The binder covers a patch of the mRNA interferase HigB made of several strands and their adjoining loops, where nonpolar side chains lie among charged ones. All structures and binding outcomes here are computer predictions, not measurements.

Target sequence: MHVISRGTLRTFWESSPAYADAQSPMVEWYRHMEKATYRTPQELKAELRTASILKGSRVVFNIAGNKYRIILAIDYQRQLAKVRFVGTHAQYDQVDAETV

The starting 79-residue minibinder, our first baseline: QNLSRFGREIKRILERFLRRQGPKNKAFFEALEEDDDEDLIEIFLFLYKKNRKELEEEAGKDFIERVKREAARARAARQ

Co-folded model of the target and the binder:
Amino acid sequence: MHVISRGTLRTFWESSPAYADAQSPMVEWYRHMEKATYRTPQELKAELRTASILKGSRVVFNIAGNKYRIILAIDYQRQLAKVRFVGTHAQYDQVDAETV
Amino acid sequence: QNLSRFGREIKRILERFLRRQGPKNKAFFEALEEDDDEDLIEIFLFLYKKNRKELEEEAGKDFIERVKREAARARAARQ
Repeated sequence: MHVISRGTLRTFWESSPAYADAQSPMVEWYRHMEKATYRTPQELKAELRTASILKGSRVVFNIAGNKYRIILAIDYQRQLAKVRFVGTHAQYDQVDAETV
Repeated sequence: QNLSRFGREIKRILERFLRRQGPKNKAFFEALEEDDDEDLIEIFLFLYKKNRKELEEEAGKDFIERVKREAARARAARQ
């Protein structure tokens, strides 16, 4: 599916030296998601078992274990996804995952 | 809300197009309300590749060429 955008992830890991170790796993995750053709949340969850399915077509991904999180809003029919959040676990705790 | 006039026009065209193509993914489109121009350009061109005739009807060829030029300009600015 097409993920908008890799630049959002890059801005995050370049925003602080403390996040430099996010680059490799987020690029790997990004490339995996671009190759993926999940047609339903159930297909996504079956392959990515640590992902959390939220209402409103949203999915939360854990990156580098529990250190980082990404929230996508996904249009499965059109195979289009938008990055709504990228950050540390602590930063994730400060947002409403369903409305960010 | 901080979209350019160009970004707002892209959003309006996409909303009309998607409304014609079937059920709107309401939650996904609500998530686009605070998009910037570059993200809307990227979404537009992705959908254009898959729906060429339908988006030409909705936007017109001149507008599509403008979107392509803005995409190229944004890519060059990042390099």

## Mutant 1

What happens when the binder's Asp35 changes to Arg and Asp39 to Gly?

Predicted affinity is far lower. Asp35, in a loop, and Asp39, on helix 3, both form salt bridges with target Lys82. The mutant cannot be placed reliably, but a positive charge near that lysine, with both acids gone, is a plausible cause.

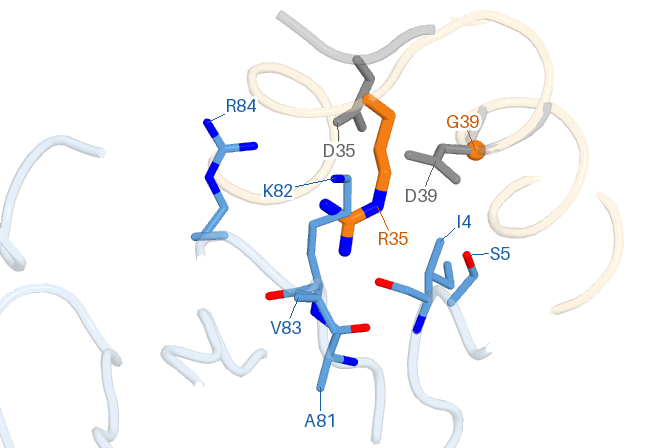
Asp35 to Arg and Asp39 to Gly, overlaid on the baseline pose, with old side chains gray, new ones orange and target residues, including Lys82, blue. Only one of the repeated predictions is pictured each time, with dashes for its possible hydrogen bonds; the text follows the consensus of the predictions, so the two can differ.

## Mutant 2

How does helix 3 take Glu42 to Asp and Phe46 to Gln?

The mutant ranks worse. Both original residues touch target His2, and the ring also rests against target Gln79 and Leu80. The new arrangement is uncertain, though glutamine probably covers this surface less well.

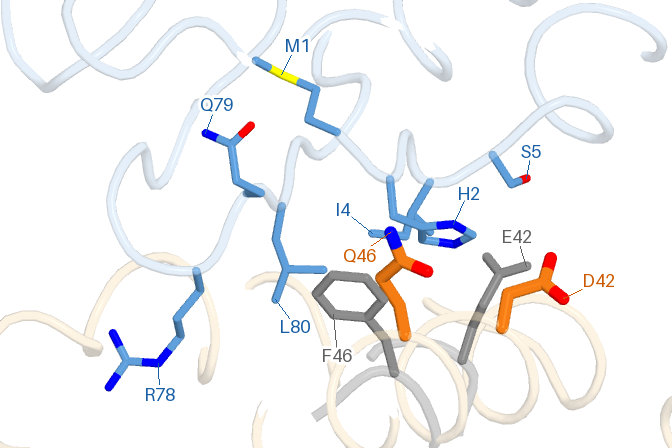
Phe46 to Gln and Glu42 to Asp beside target His2, Gln79 and Leu80.

## Mutant 3

What follows from Phe28 to Trp and Glu42 to Arg?

The calculation strongly disfavors the pair. Phe28, on helix 2, sits against target Asp75, Leu80 and Ala81, while Glu42 meets target His2. No dependable pose emerges; tryptophan may be too bulky, or arginine may suit this largely basic face poorly.

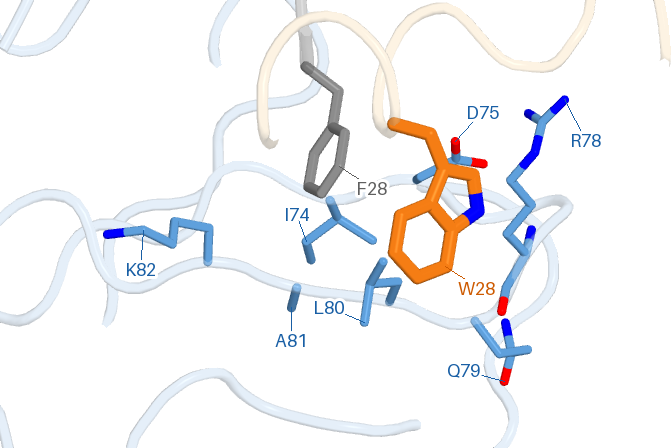
Phe28 to Trp, overlaid on the baseline pose, near target Asp75, Leu80 and Ala81.

## Mutant 4

Where do Ala31 to Ile and Glu42 to Asp leave the design?

Predicted affinity is higher, and this becomes the baseline. Ala31, on helix 2, touches target Arg84 and hydrogen-bonds to it through the backbone. In a shifted pose, Ile31 instead lies against target Leu80, Ala81 and Lys82, plausibly burying more nonpolar surface. Asp42 adds a hydrogen bond to target His2, and binder Phe28 trades target Asp75 for Arg78. Either replacement could be responsible.

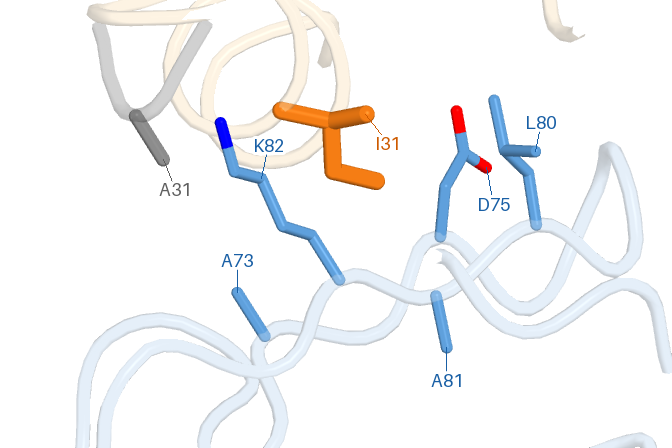
Ala31 to Ile near target Leu80, Ala81 and Lys82, with the old binder overlaid on the new pose.

## Mutant 5

What is the effect of Pro23 to Asp, Glu34 to Ser and Asp35 to Ser?

They are predicted to stabilize the complex greatly, and all are carried forward. Loop residue Pro23 has no lasting partner, whereas Asp23 forms a salt bridge with target Arg78. The serines give up bridges to target Arg84 and Lys82 and only graze that area. The gain may come from the new charge pair, smaller side chains at the end of helix 2, or both.

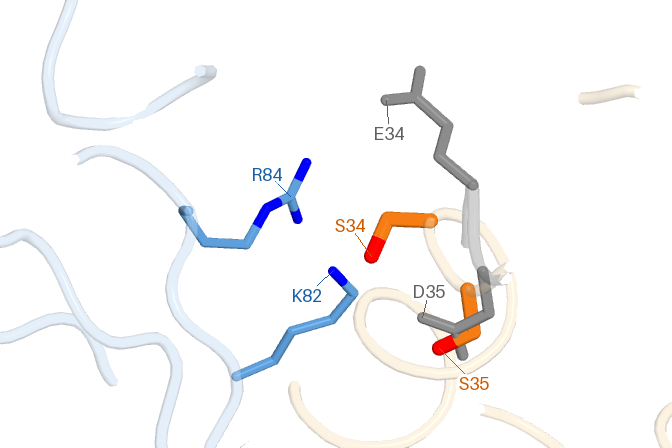
Glu34 to Ser and Asp35 to Ser beside target Lys82 and Arg84.

## Mutant 6

How do Leu18 to Ala, Ile31 to Phe and Phe46 to Tyr compare?

The ranking is essentially unchanged, so the baseline stays. Phe31 extends to target Ile74 and Asp75, and Tyr46 hydrogen-bonds to the target backbone at Arg78 and Gln79. On helix 1, however, Ala18 nearly loses leucine's contact with that arginine. Gains and losses may cancel.

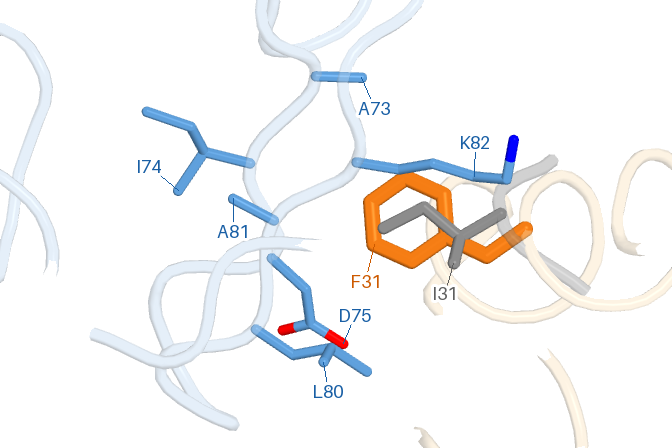
Ile31 to Phe among target Ala73, Ile74, Asp75 and Leu80.

## Mutant 7

What comes of Glu30 to Lys and Asp39 to Tyr?

This mutant ranks far worse. Glu30, on helix 2, loses its salt bridge to target Arg58, and Asp39 its bridge to target Lys82. Tyr39 hydrogen-bonds to target Ser5 and Thr8, apparently too little to offset losing those acids and bringing lysine toward a basic surface.

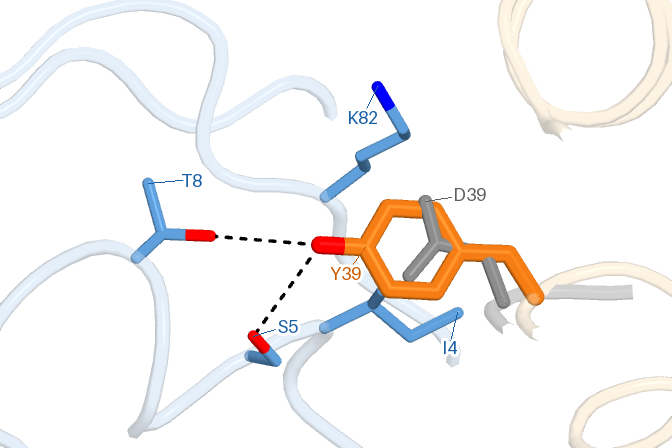
Asp39 to Tyr with target Ile4, Ser5, Thr8 and Lys82.

## Mutant 8

What do Ala27 to Leu and Asp42 to Ser do?

They lower predicted affinity. On helix 2, Leu27 presses against target Ala73, Ile74 and Asp75, where alanine makes little contact, but binder Ile31 loses touch with Ala73. Ser42 keeps the hydrogen bond to target His2 without the packing. Crowding at 27 or the lost charge at 42 could be the cost.

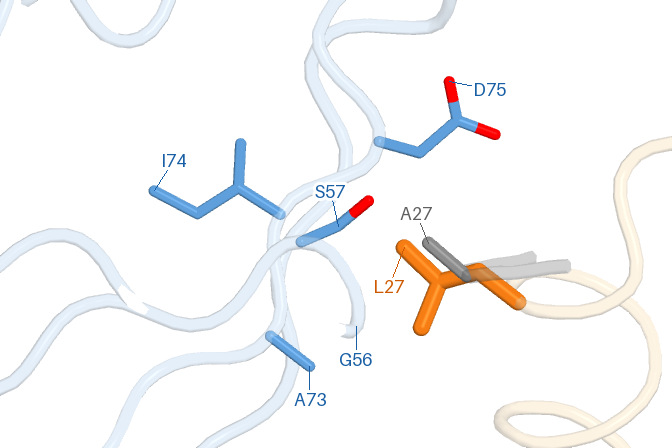
Ala27 to Leu against target Ala73, Ile74 and Asp75.

## Mutant 9

How does the complex respond to Asn25 to Gln and Ser34 to Gln?

It is predicted to be less stable. Lengthening loop residue 25 moves its hydrogen bond from target Asp75 to Gln77. Gln34 reaches target Lys82 and hydrogen-bonds to Arg84 beside it, both of which serine only brushes. These contacts do not readily explain the decline.

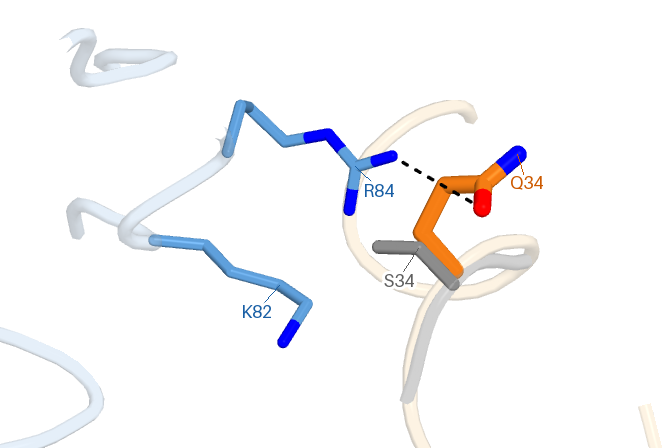
Ser34 to Gln beside target Lys82 and Arg84.

## Mutant 10

What results from Gln21 to Phe, Phe28 to Asp and Asp39 to Thr?

Predicted affinity falls sharply. In the baseline, Gln21 hydrogen-bonds to target Arg78, Phe28 covers target Arg78 and Leu80, and Asp39 pairs with target Lys82. The mutant has no trustworthy pose, but putting a charge against leucine is probably among the costs.

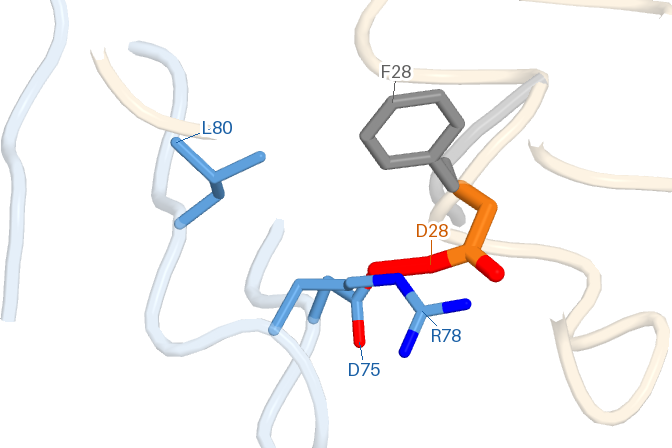
Phe28 to Asp near target Asp75, Arg78 and Leu80.

## Mutant 11

How do Asp23 to Asn and Phe28 to Lys fare?

They are heavily disfavored by the calculation. Asn23 loses the salt bridge to target Arg78, while Lys28 leaves target Leu80 and brings its positive charge close to that arginine. Repulsion and lost nonpolar contact likely compound each other.

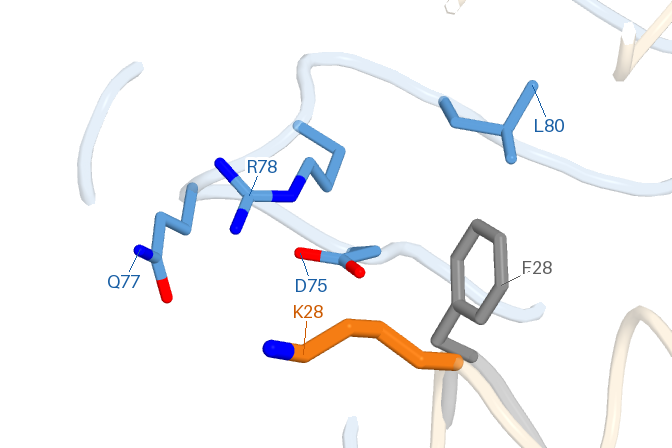
Phe28 to Lys with target Asp75, Arg78 and Leu80.

## Mutant 12

What about Asp23 to Ser, Ser34 to Pro and Leu47 to Phe?

Predicted affinity holds about level, and the baseline is retained. Ser23 hydrogen-bonds to target Arg78 in place of the salt bridge, Phe47 touches that arginine as leucine does, and Pro34 has no steady partner. The pose shifts, bringing binder Leu32 onto target Leu80 and Ala81, which may compensate for losses such as binder Glu30's bridge to target Arg58.

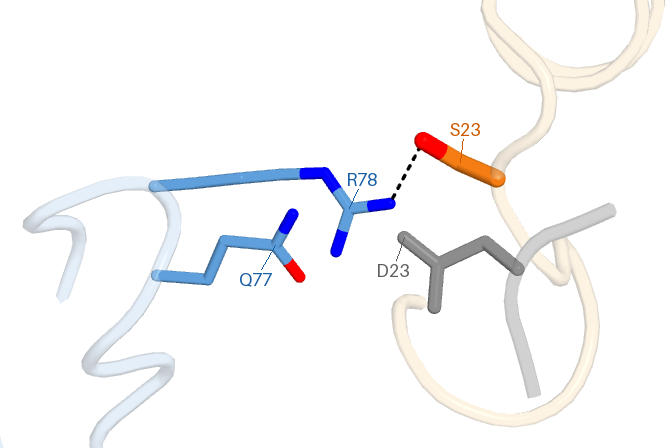
Asp23 to Ser beside target Gln77 and Arg78.

## Mutant 13

How does helix 1 take Leu18 to Ile and Gln21 to Tyr?

The mutant ranks better and becomes the baseline. Ile18 leans on target Arg78 as leucine does, while Tyr21 gives up glutamine's hydrogen bond to it and finds no lasting substitute. The contacts leave this gain unexplained.

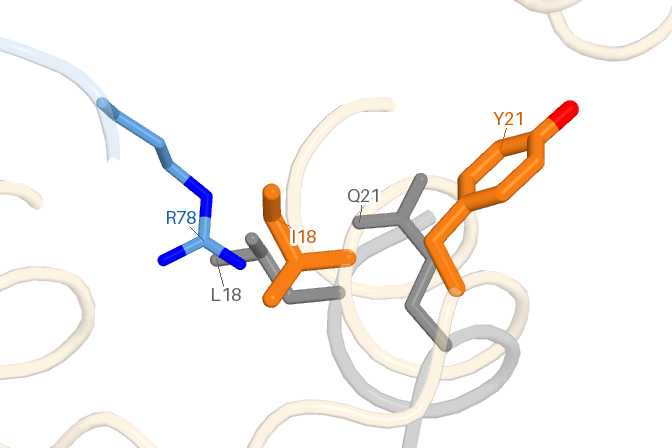
Leu18 to Ile and Gln21 to Tyr near target Arg78.

## Mutant 14

What happens with Asn25 to Glu, Phe28 to Glu and Asp42 to Phe?

The set is predicted to destabilize the complex severely. It removes the side chains that hydrogen-bond to target Asp75 and His2, along with the ring over target Leu80. The resulting geometry is unclear, though the new glutamates might also repel Asp75.

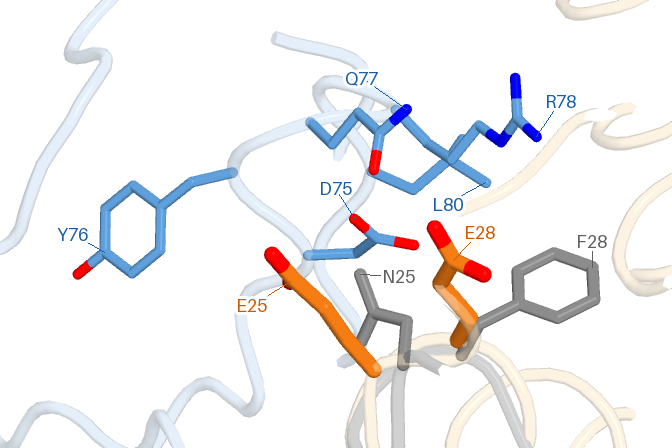
Phe28 to Glu and Asn25 to Glu near target Asp75, Arg78 and Leu80.

## Mutant 15

Where do Asp39 to Gly and Phe46 to Tyr rank?

They rank about even with the baseline and are not kept. Gly39 loses the bridge to target Lys82 and most contact with target Ile4. Tyr46 again hydrogen-bonds to the target backbone, and binder Glu30 pairs with target Arg84, perhaps compensating. Since Gly39 is tolerated here, Arg35 looks more suspect in mutant 1, although the backgrounds differ.

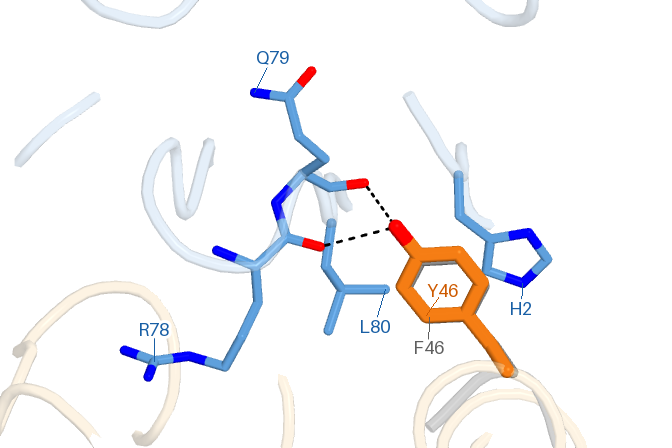
Phe46 to Tyr with target His2, Arg78, Gln79 and Leu80.

## Mutant 16

What is the result of Ser34 to Trp and Ser35 to Glu?

Predicted affinity is much lower. In the current baseline, Ser34 fits against target Lys82 and hydrogen-bonds to target Arg84, while Ser35 skims the lysine. The mutant's placement is unresolved; the larger side chains may not fit here together.

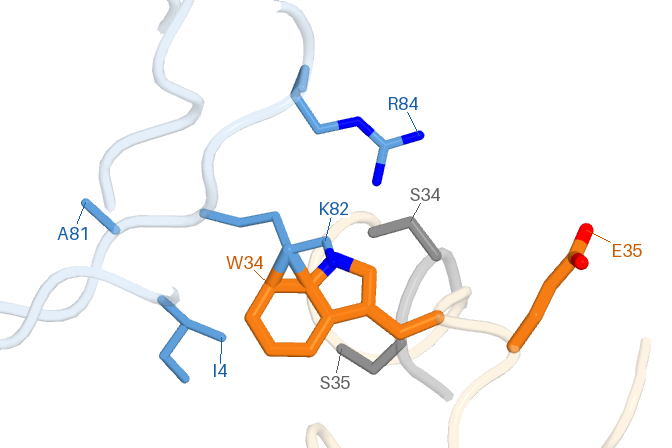
Ser34 to Trp and Ser35 to Glu near target Lys82 and Arg84.

## Mutant 17

How does the calculation treat Ile31 to Trp and Phe46 to Asn?

It disfavors them strongly. Trp31 spreads onto target Ile74 and Asp75, but binder Asn25 and Ala27 lose that aspartate, and binder Ile18 leaves target Arg78. Asn46 no longer reaches target Gln79. The large ring may displace its neighbors while the small amide covers too little.

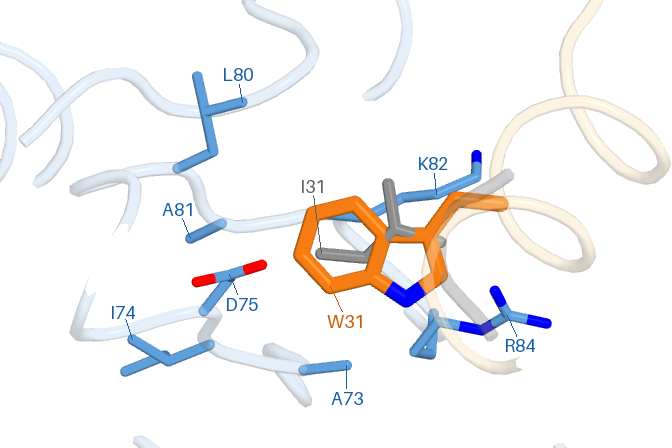
Ile31 to Trp among target Ile74, Asp75, Leu80 and Lys82.

## Mutant 18

What follows from Ala27 to Asp and Ile31 to Met?

Predicted affinity hardly moves, and the baseline stands. Flexible, nonpolar Met31 retains target Leu80, Ala81 and Lys82, though not Ala73. Asp27 exchanges contact with target Asp75 for a hydrogen bond to target Ser57. The trades appear roughly even.

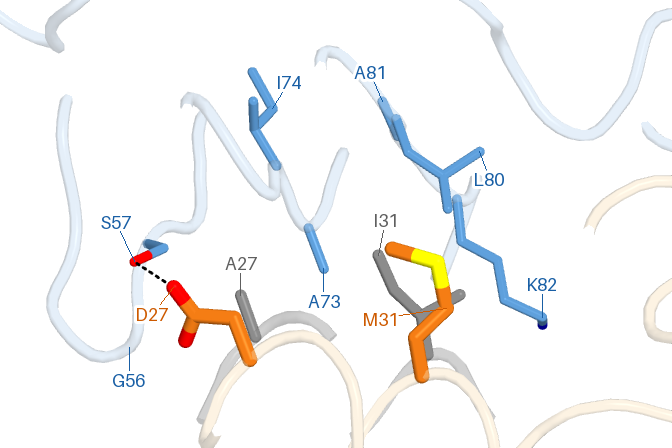
Ile31 to Met and Ala27 to Asp with target Ser57, Leu80, Ala81 and Lys82.

## Mutant 19

What do Phe28 to Gln and Phe46 to Leu produce?

The design ranks far worse. Both baseline rings contact target Leu80, and the mutant yields no convincing pose. A polar amide and a smaller aliphatic group presumably cannot match their broad, flat surfaces.

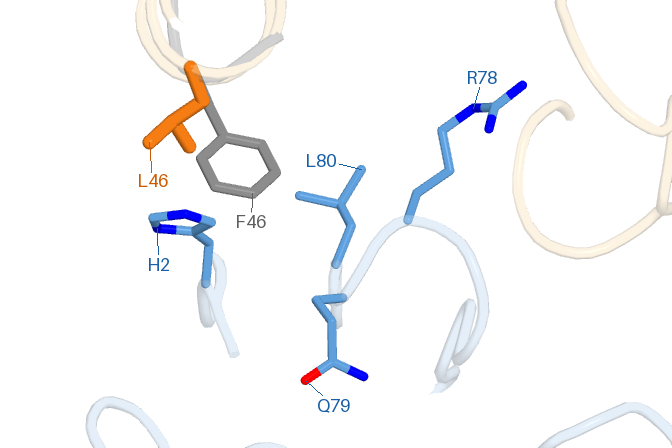
Phe46 to Leu near target His2, Gln79 and Leu80.

## The best design and what HigB wants

Mutant 13 is the best overall, with far higher predicted affinity than the start. It carries Leu18 to Ile, Gln21 to Tyr, Pro23 to Asp, Ala31 to Ile, Glu34 to Ser, Asp35 to Ser and Glu42 to Asp.

Its sequence: QNLSRFGREIKRILERFIRRYGDKNKAFFEILESSDDEDLIDIFLFLYKKNRKELEEEAGKDFIERVKREAARARAARQ

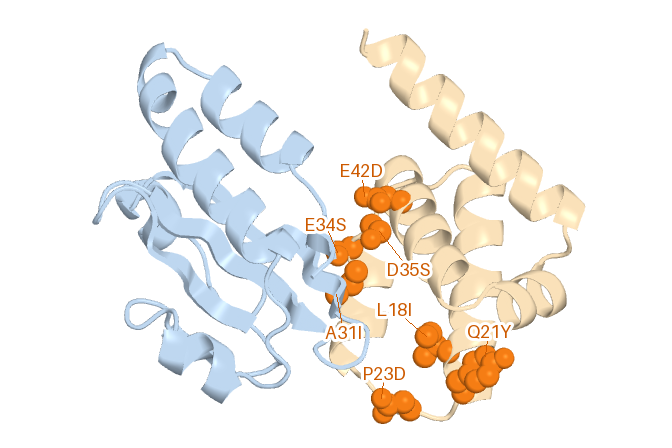
The whole final complex, with the target pale blue, the binder pale orange and side chains that differ from the start as orange spheres.

The predictions favor a nonpolar cluster around target Leu80, built from binder Phe28, Ile31, Ile43 and Phe46. Every mutant that replaces Phe28 ranks far worse. Position 46 appears to need an aromatic ring, Phe or Tyr, and position 31 a substantial nonpolar group, with Phe and Met tolerated. Because replacements always come in groups, these preferences are inferences.

Around that cluster, the favored design uses short polar side chains: Asp23 meets target Gln77, Asn25 target Asp75, Ser34 target Arg84, Asp39 target Lys82 and Asp42 target His2. Several of these contacts can be traded for others. The calculations argue against new positive charges near the target's arginines and lysine, polar or charged residues at 28, losing the ring at 46, and enlarging 34 and 35 together.